# A minibinder interface on a DUF4878 domain

The target is a DUF4878 domain-containing protein from Verrucomicrobiales. Its binding site is largely helical, bordered by strands and loops, and mixes aromatic and aliphatic side chains with charged ones. Every structure here is computed, and every verdict on binding comes from prediction rather than measurement.

Target sequence: MKYIQLLITLLLSGTSVLADKNEEISKHPATQVTFSYLKNAMGQDWEKAANLIEPLSLENLKTRYILKIKASSTFDEEIARVRKVDCANLREVEKLEPLDFYVRYHKGVQQRFKVDQEILDKILASLGVKLLSLAQDTVGGKEYCHILVRTRHSNGDKQISALDLVSLIKIDGTWKVTLNAQQPVVKKVESPPK

The starting 85-residue minibinder: SEEEEDEELKEKGKAILEKLKERFSKMPMVANVLEQIINSDLTGKQIAKLAEALEEPMLEMDPEDDDPMPQSALKNIILIALAAV

Predicted starting complex, target first:
């Protein structure tokens, strides 16, 4: 049996029984995408994180941010919002591909906090992700997964733990992170016909 | 004393983190992480360093943004900063 031989090999390498169970569970396609997404976001590799996100989710983020820019009360406020995504004016923001918008926004946030690369490397080396719950749902013929995880990382003798919920949608046989499944949807009630 | 100085640092740092938590009360992912840090066993020195690292950059973010991207980004950065102290 292939799994029995794999377990024996892992035990010979010093891998714990709990680590072997987590590795087996983590091989589920949606779980694997979730782990990759969280690892890339925690390590601030925003290009790789964005490639794991549903394109419509990225489009919606950009559209909502452009609406925020257009709703600016002053020119100074407008320019401040434009510059948060490393652009010179609204037209440049509108021309960004949604993935590039996402990357520029996160890099802008990252730069303000000035995180040391050595600390990021330690966090990534110690990062563990434990699957707590996987729930499948089908809405309107679209397949979703909602994955609750516990993340853990260490610095010195301190262990930091957090809960995270990641929603995914299956698109053409591939799981992608979706940001739309957890947002409230506000729809305009259509007027009756004339 | 060292214990008195540490407690003073803790009180000052917690006051800053409480103000940030209140400012971001509409971002539950952020507010909850800050609450857990405020109630943690961190030393006054660690709390003060964290408050110093977070205060100015977080004030530049929009606390009224209900999109998941700003909340997730800020939560991750707080967890990274927590690891650094």
């Amino acid at each position: 049996m292939k799994y029995i031989q794999l377990l024996i090999t892992l035990l010979l390498s010093g891998t714990s029984v709990l680590a072997d169970k987590n590795e087996e569970i983590s091989k589920h396609p949606a779980t694997q995408v979730t782990f990759s997404y969280l690892k890339n976001a925690m390590g601030q590799d925003w290009e790789k994180a964005a490639n794991l996100i549903e394109p419509l989710s990225l489009e919606n983020l950009k559209t909502r941010y452009i609406l925020k820019i257009k709703a600016s009360s002053t020119f100074d406020e407008e320019i401040a919002r434009v510059r948060k995504v490393d652009c010179a004016n609204l037209r440049e923001v509108e021309k960004l591909e949604p993935l590039d918008f996402y990357v520029r926004y996160h890099k802008g946030v990252q730069q303000r906090f000035k995180v040391d690369q050595e600390i990021l490397d330690k966090i990534l080396a110690s990062l563990g992700v434990k699957l707590l719950s996987l729930a499948q749902d089908t809405v309107g013929g679209k397949e979703y997964c909602h994955i609750l995880v516990r993340t853990r990382h260490s610095n010195g003798d301190k262990q930091i733990s957090a809960l995270d919920l990641v929603s995914l949608i299956k698109i053409d046989g591939t799981w992608k992170v979706t940001l739309n499944a957890q947002q409230p949807v506000v729809k305009k009630v259509e007027s009756p016909p004339k | 004393s060292e214990e008195e100085e540490d407690e003073e640092l803790k009180e000052k740092g917690k006051a800053i983190l409480e103000k940030l938590k209140e400012r971001f009360s509409k971002m539950p992912m952020v507010a909850n992480v800050l609450e857990q840090i405020i109630n943690s066993d961190l030393t006054g020195k660690q709390i003060a360093k964290l408050a110093e690292a977070l205060e100015e950059p977080m004030l530049e973010m929009d606390p009224e943004d209900d999109d998941p991207m700003p909340q997730s980004a800020l939560k991750n950065i707080i967890l990274i900063a927590l690891a650094a102290v």

The binder engages through helix 3, helix 4 and the acidic loop between them. Its L54, P57, M58, L74 and I77 gather around target F113, while its M69 lies against target L61, Y102, Y105 and H106. Each step mutates the incumbent, the best design so far, which is initially this one.

## The acidic loop and the start of helix 4

In the first step, D62→Y brings no appreciable change in predicted affinity. The loop aspartate forms a salt bridge with target K68, whereas the tyrosine only grazes target K84 and Y105. The pose shifts, and binder D65 and D67 lose their salt bridges, but D67 gains a hydrogen bond to target Y105 and M69 reaches target V109. These changes may offset one another. The incumbent stays.

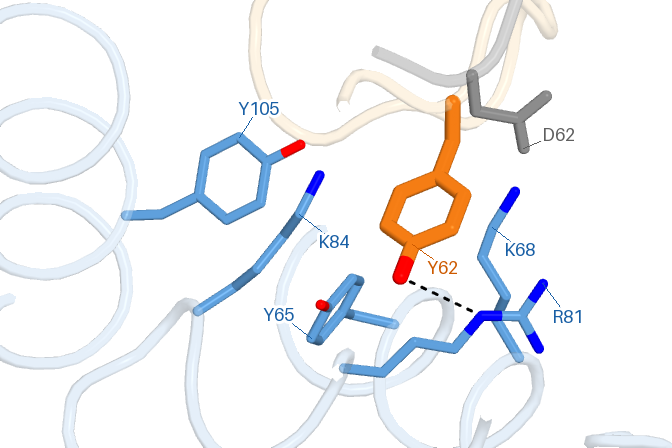
D62→Y, with the old side chain in gray, the new one in orange and target residues, including K68, K84 and Y105, in blue. In every panel, a dashed line is a polar contact in that particular model; the discussion ignores those that don't recur across predictions.

P68→Q greatly strengthens predicted binding. At the start of helix 4, proline hardly reaches target L179, but glutamine rests against it, and binder P70 settles onto target Y105. The longer side chain and freer backbone plausibly seat this end of the helix better, despite the loss of the bridge from binder D65 to target K68. The mutation is carried forward.

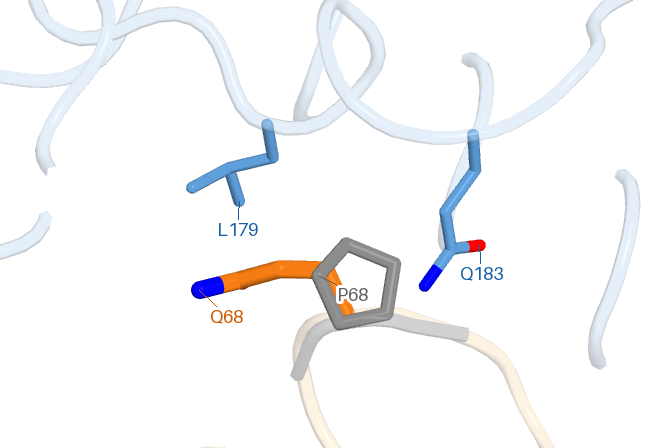
P68→Q beside target L179 and Q183.

Between the incumbent and the N32→Y, A73→R, K75→R variant, the incumbent is predicted to bind far better. Position 32, in helix 2, has no stable contact either way, and R75 repeats the lysine's bonds to target L163 and D164. Where A73 simply touches target V109, arginine hydrogen-bonds to target Y37, Y102 and H106. However, the pose shifts and binder M69 leaves target L61, F101 and Y102, suggesting that the new bonds cost valuable packing.

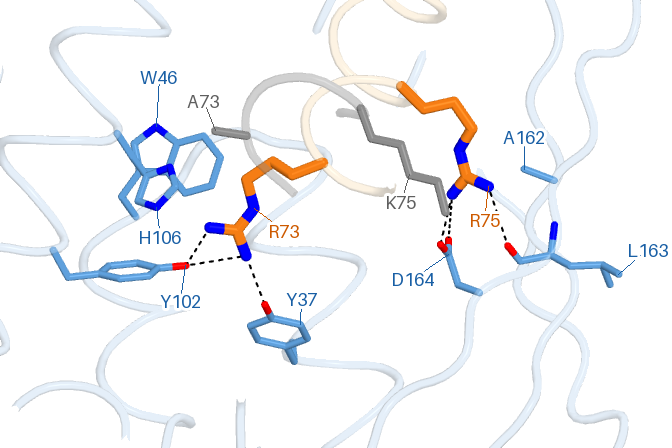
A73→R and K75→R among target Y37, W46, Y102, H106 and D164.

Introduced together, Q46→E, M69→D and K75→R sharply loosen modelled binding. Position 46, in helix 3, still only brushes target K158, while R75 keeps the bridge to target D164 and turns toward Y37 and M42. D69 abandons the methionine's aromatic pocket for target L179, and binder L54 and M58 leave target F113 as the pose moves. A carboxylate in place of a hydrophobic anchor is the likeliest cause, though it is not tested alone.

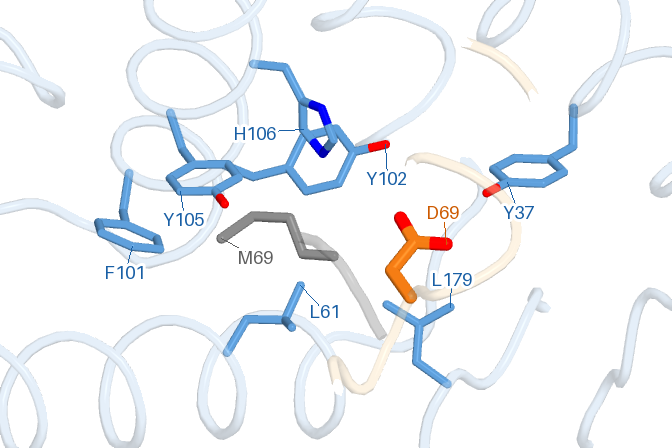
M69→D with target L61, F101, Y102, Y105, H106 and L179.

For A53→S, D67→N and Q68→R, predicted binding moves steeply downward. Position 53, in helix 3, remains marginal to target F113. Neutral N67 gives up the aspartate's salt bridge to target R64, and R68 moves from target L179 to Q183. Removing an acid and adding a base probably suits this basic edge of the site poorly.

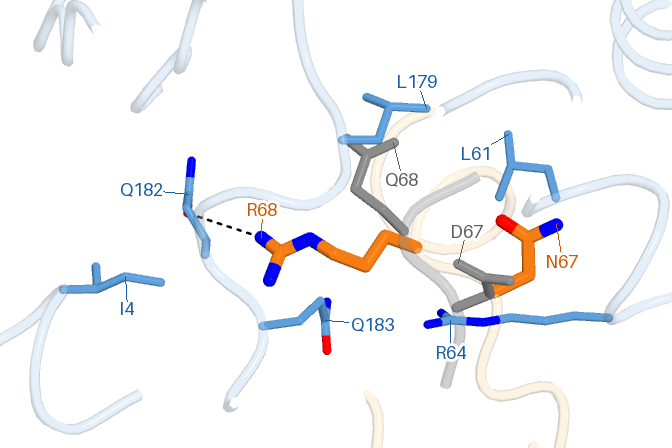
Q68→R and D67→N near target R64, L179 and Q183.

The predicted affinity of the V33→I, Q68→P, P70→S variant falls far below the incumbent's. Position 33, in helix 2, makes no lasting contact before or after. The restored proline loses target L179, and S70 replaces packing on target Y105 with a hydrogen bond. Binder D67 also loses its bridge to target R64, consistent with a less securely seated helix end.

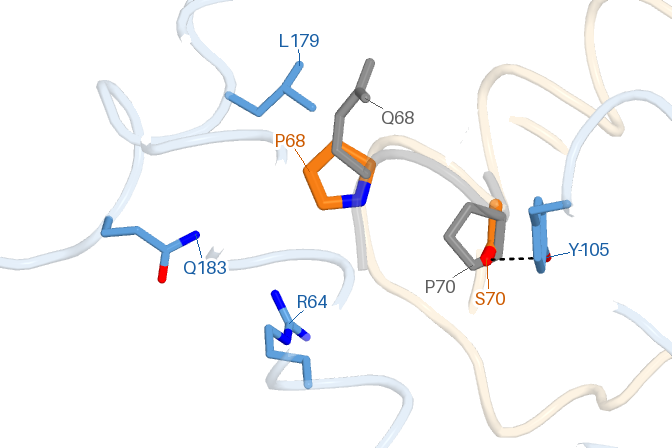
Q68→P and P70→S near target R64, Y105 and L179.

Q46→E, Q68→P and P70→V together weaken predicted binding. E46 now bridges to target K158, and this time P68 does pack against target L179. Yet V70 only skims target Y105, and binder L54, P57 and M58 all leave target F113. Contact with L179 therefore seems insufficient by itself, and the incumbent stands.

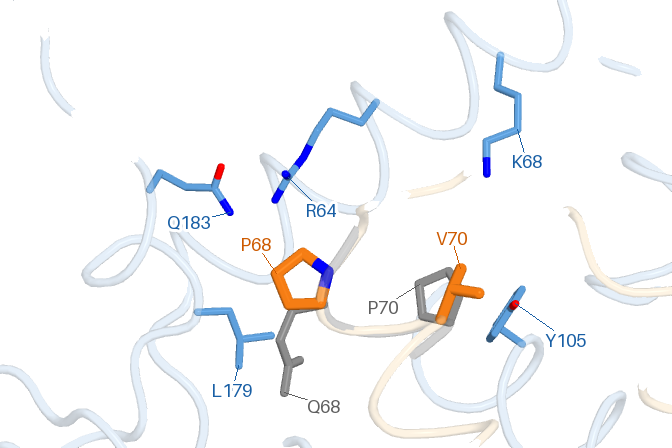
Q68→P and P70→V with target K68, Y105 and L179.

## The middle of helix 4

Set against the incumbent, the E60→D, S72→E, I77→M variant is the better predicted binder. At the end of helix 3, D60 preserves the backbone hydrogen bond to target K84 and the bridge to R112, against which it now also packs. E72 hydrogen-bonds to target Y37, where serine had no regular partner. M77 retains target F113 and exchanges V109 for V115. Longer side chains may fit this face of helix 4 better, but credit cannot be divided. All three mutations are kept.

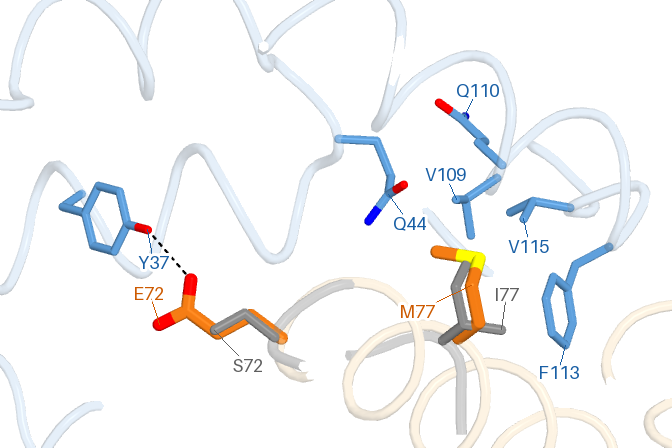
I77→M and S72→E with target Y37, V109, F113 and V115.

Combining A73→Q, L79→A and L82→I greatly loosens predicted binding. Q73 keeps target V109 and adds a hydrogen bond to H106. Farther along helix 4, A79 retains only a faint touch on target I160 from the leucine's already light contacts, and I82 still packs on I160 but loses the backbone bond to target K158. Binder L54 and M58 lose target F113, so a larger residue at 73 may again disturb neighbouring packing.

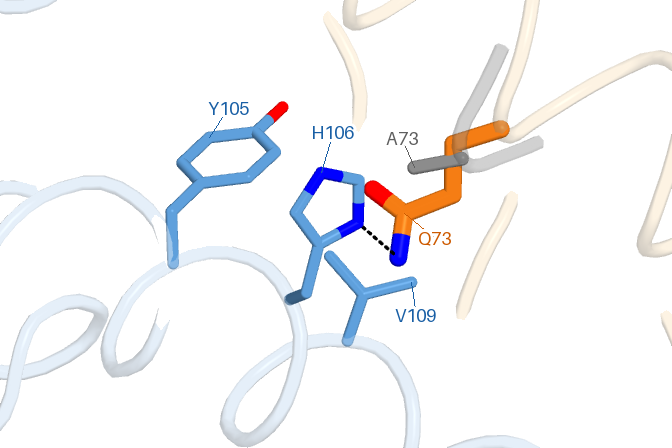
A73→Q beside target Y105, H106 and V109.

With M29→E, Q68→E and N76→R, the direction of predicted binding is upward. Position 29, in helix 2, stays clear of the target, and E68 rests on target L179 as glutamine did. Asparagine at 76 scarcely meets the target, whereas arginine packs on W46 and bridges to D164, a pairing suited to its long stem and charged tip. Binder E72 also gains packing on target Y37 and W46, and D60 a bridge to target K84. R76 is a plausible contributor, though not isolated. This variant becomes the incumbent.

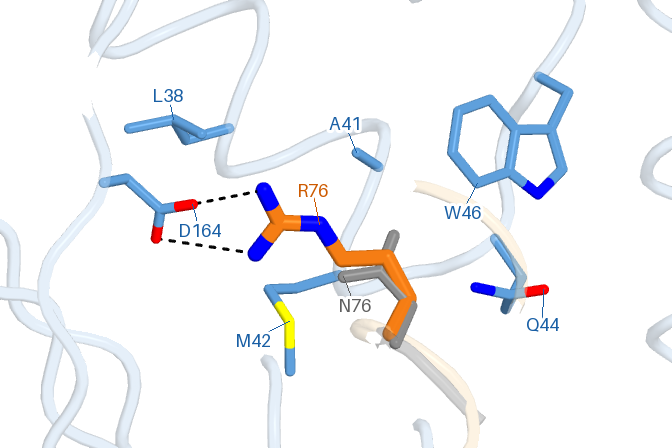
N76→R with target M42, W46 and D164.

Predicted affinity declines sharply with D60→S, A73→L and R76→N. S60 keeps a hydrogen bond to target R112 but forfeits the salt bridges there and at K84. N76 trades target W46 and D164 for M42. L73 extends beyond target V109 to W46 and H106, yet binder E68, M69 and P70 each lose packing. Lost charge pairing and crowding could both contribute.

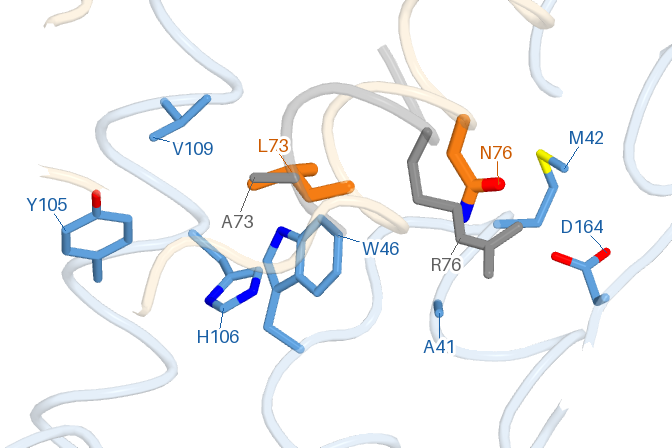
R76→N and A73→L among target M42, W46, H106, V109 and D164.

## The flanks and the helix 4 contact face

L54→W, E68→K and L82→V greatly weaken modelled binding. The binder adopts a different pose, in which W54 lacks the leucine's contact with target F113 and V82 no longer meets target I160. The new lysine leaves target L179 and forms a backbone hydrogen bond with Y105. So broad a rearrangement cannot be traced to one mutation.

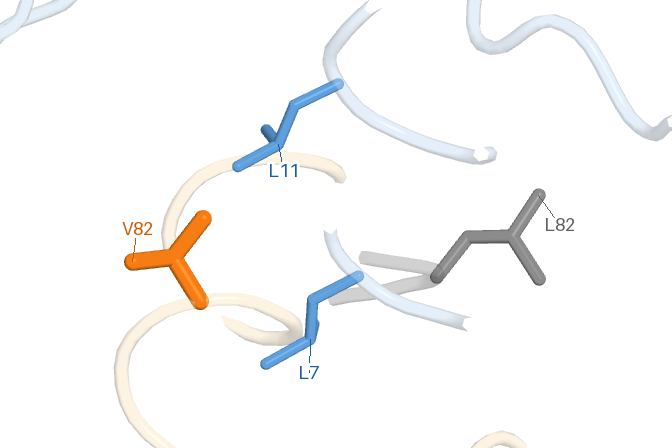
L82→V near target L7 and L11, with the old binder superimposed on the new pose.

Of the incumbent and the M61→N, E72→Q, I80→T variant, predictions strongly favor the incumbent. In the loop, N61 gains hydrogen bonds to target K84 and V109 but loses the methionine's packing on Y105. Q72 loses the glutamate's bonds to target Y37 and Y102. T80 keeps target I123, giving up Q44 and L120 for F113 as the pose shifts. The polar replacements seem to compensate poorly for the lost packing.

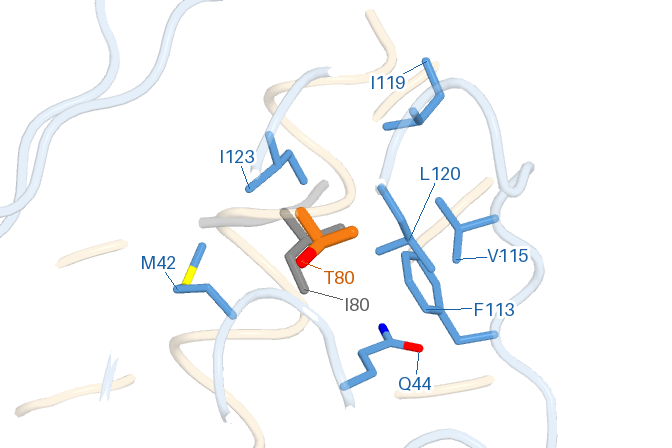
I80→T among target Q44, F113, L120 and I123.

On its own, A73→K drastically loosens predicted binding. Alanine packs against target V109, whereas the lysine variant yields no reliable pose, so its contacts cannot be interpreted. Arginine, glutamine and leucine here also accompany large losses, which suggests that the position has room only for a small side chain.

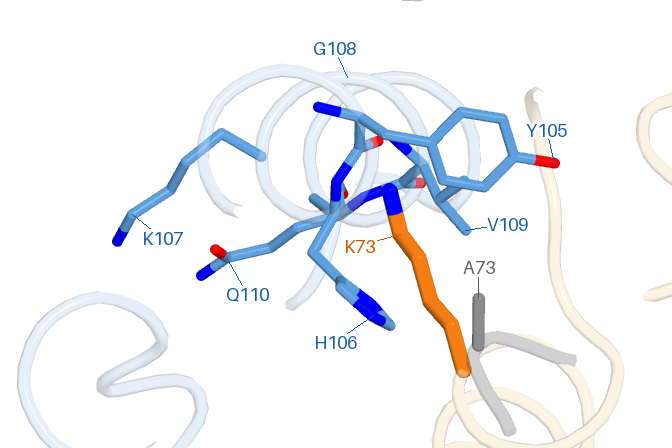
A73→K near target H106, V109 and Q110, with the variant superimposed on the earlier design's pose.

For E68→P, E72→S and R76→Q, expected binding moves far downward. P68 loses target L179, and S72 loses the glutamate's contacts with target Y37, W46 and Y102. Q76 still packs on target W46 and bonds to the backbone of A41, but cannot form the salt bridge to D164. The losses are consistent with these positions jointly securing helix 4.

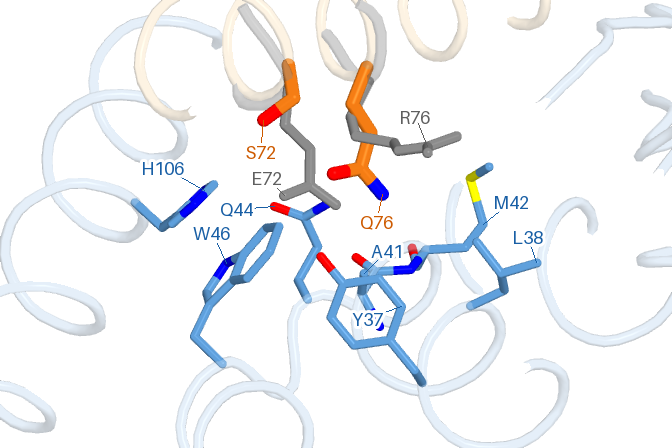
R76→Q and E72→S with target Y37, A41 and W46.

## The complete interface

The best design overall comes from the tenth step and carries M29→E, E60→D, P68→E, S72→E, N76→R and I77→M. It is predicted to bind far better than the starting design, with a confidently modelled interface.

Final sequence: SEEEEDEELKEKGKAILEKLKERFSKMPEVANVLEQIINSDLTGKQIAKLAEALEEPMLDMDPEDDDEMPQEALKRMILIALAAV

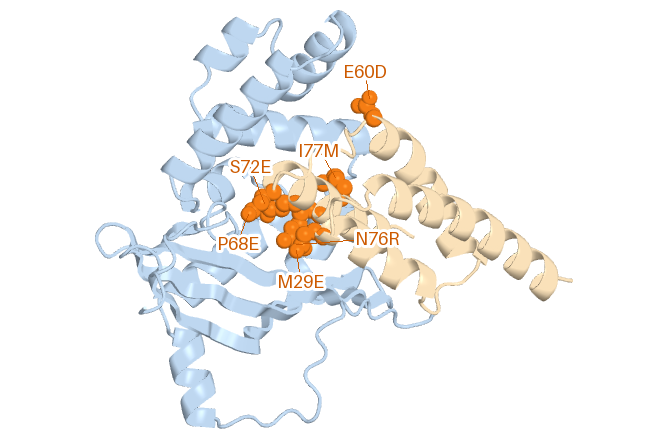
The final complex, with the target in pale blue, the binder in pale orange and side chains that differ from the start as orange spheres.

The predictions favor a hydrophobic core contact, although most evidence comes from combined mutations. Binder M69 fills the aromatic pocket by target Y102 and Y105, with M61 and P70 also against Y105. Binder L54, P57, M58, L74 and M77 surround target F113, while I80 and L82 cover target I123 and I160, respectively. Position 73, facing target V109, is best left as alanine.

Around this core, the predictions favor acids at binder 60 and 67 for target K84, R112 and R64, and glutamine or glutamate at 68 against target L179. They also favor glutamate at 72 for target Y37 and Y102, and K75 and R76 for target D164. They disfavor bulk at 73, an acid at 69, proline or a base at 68, and new hydrogen bonds gained at the expense of established packing.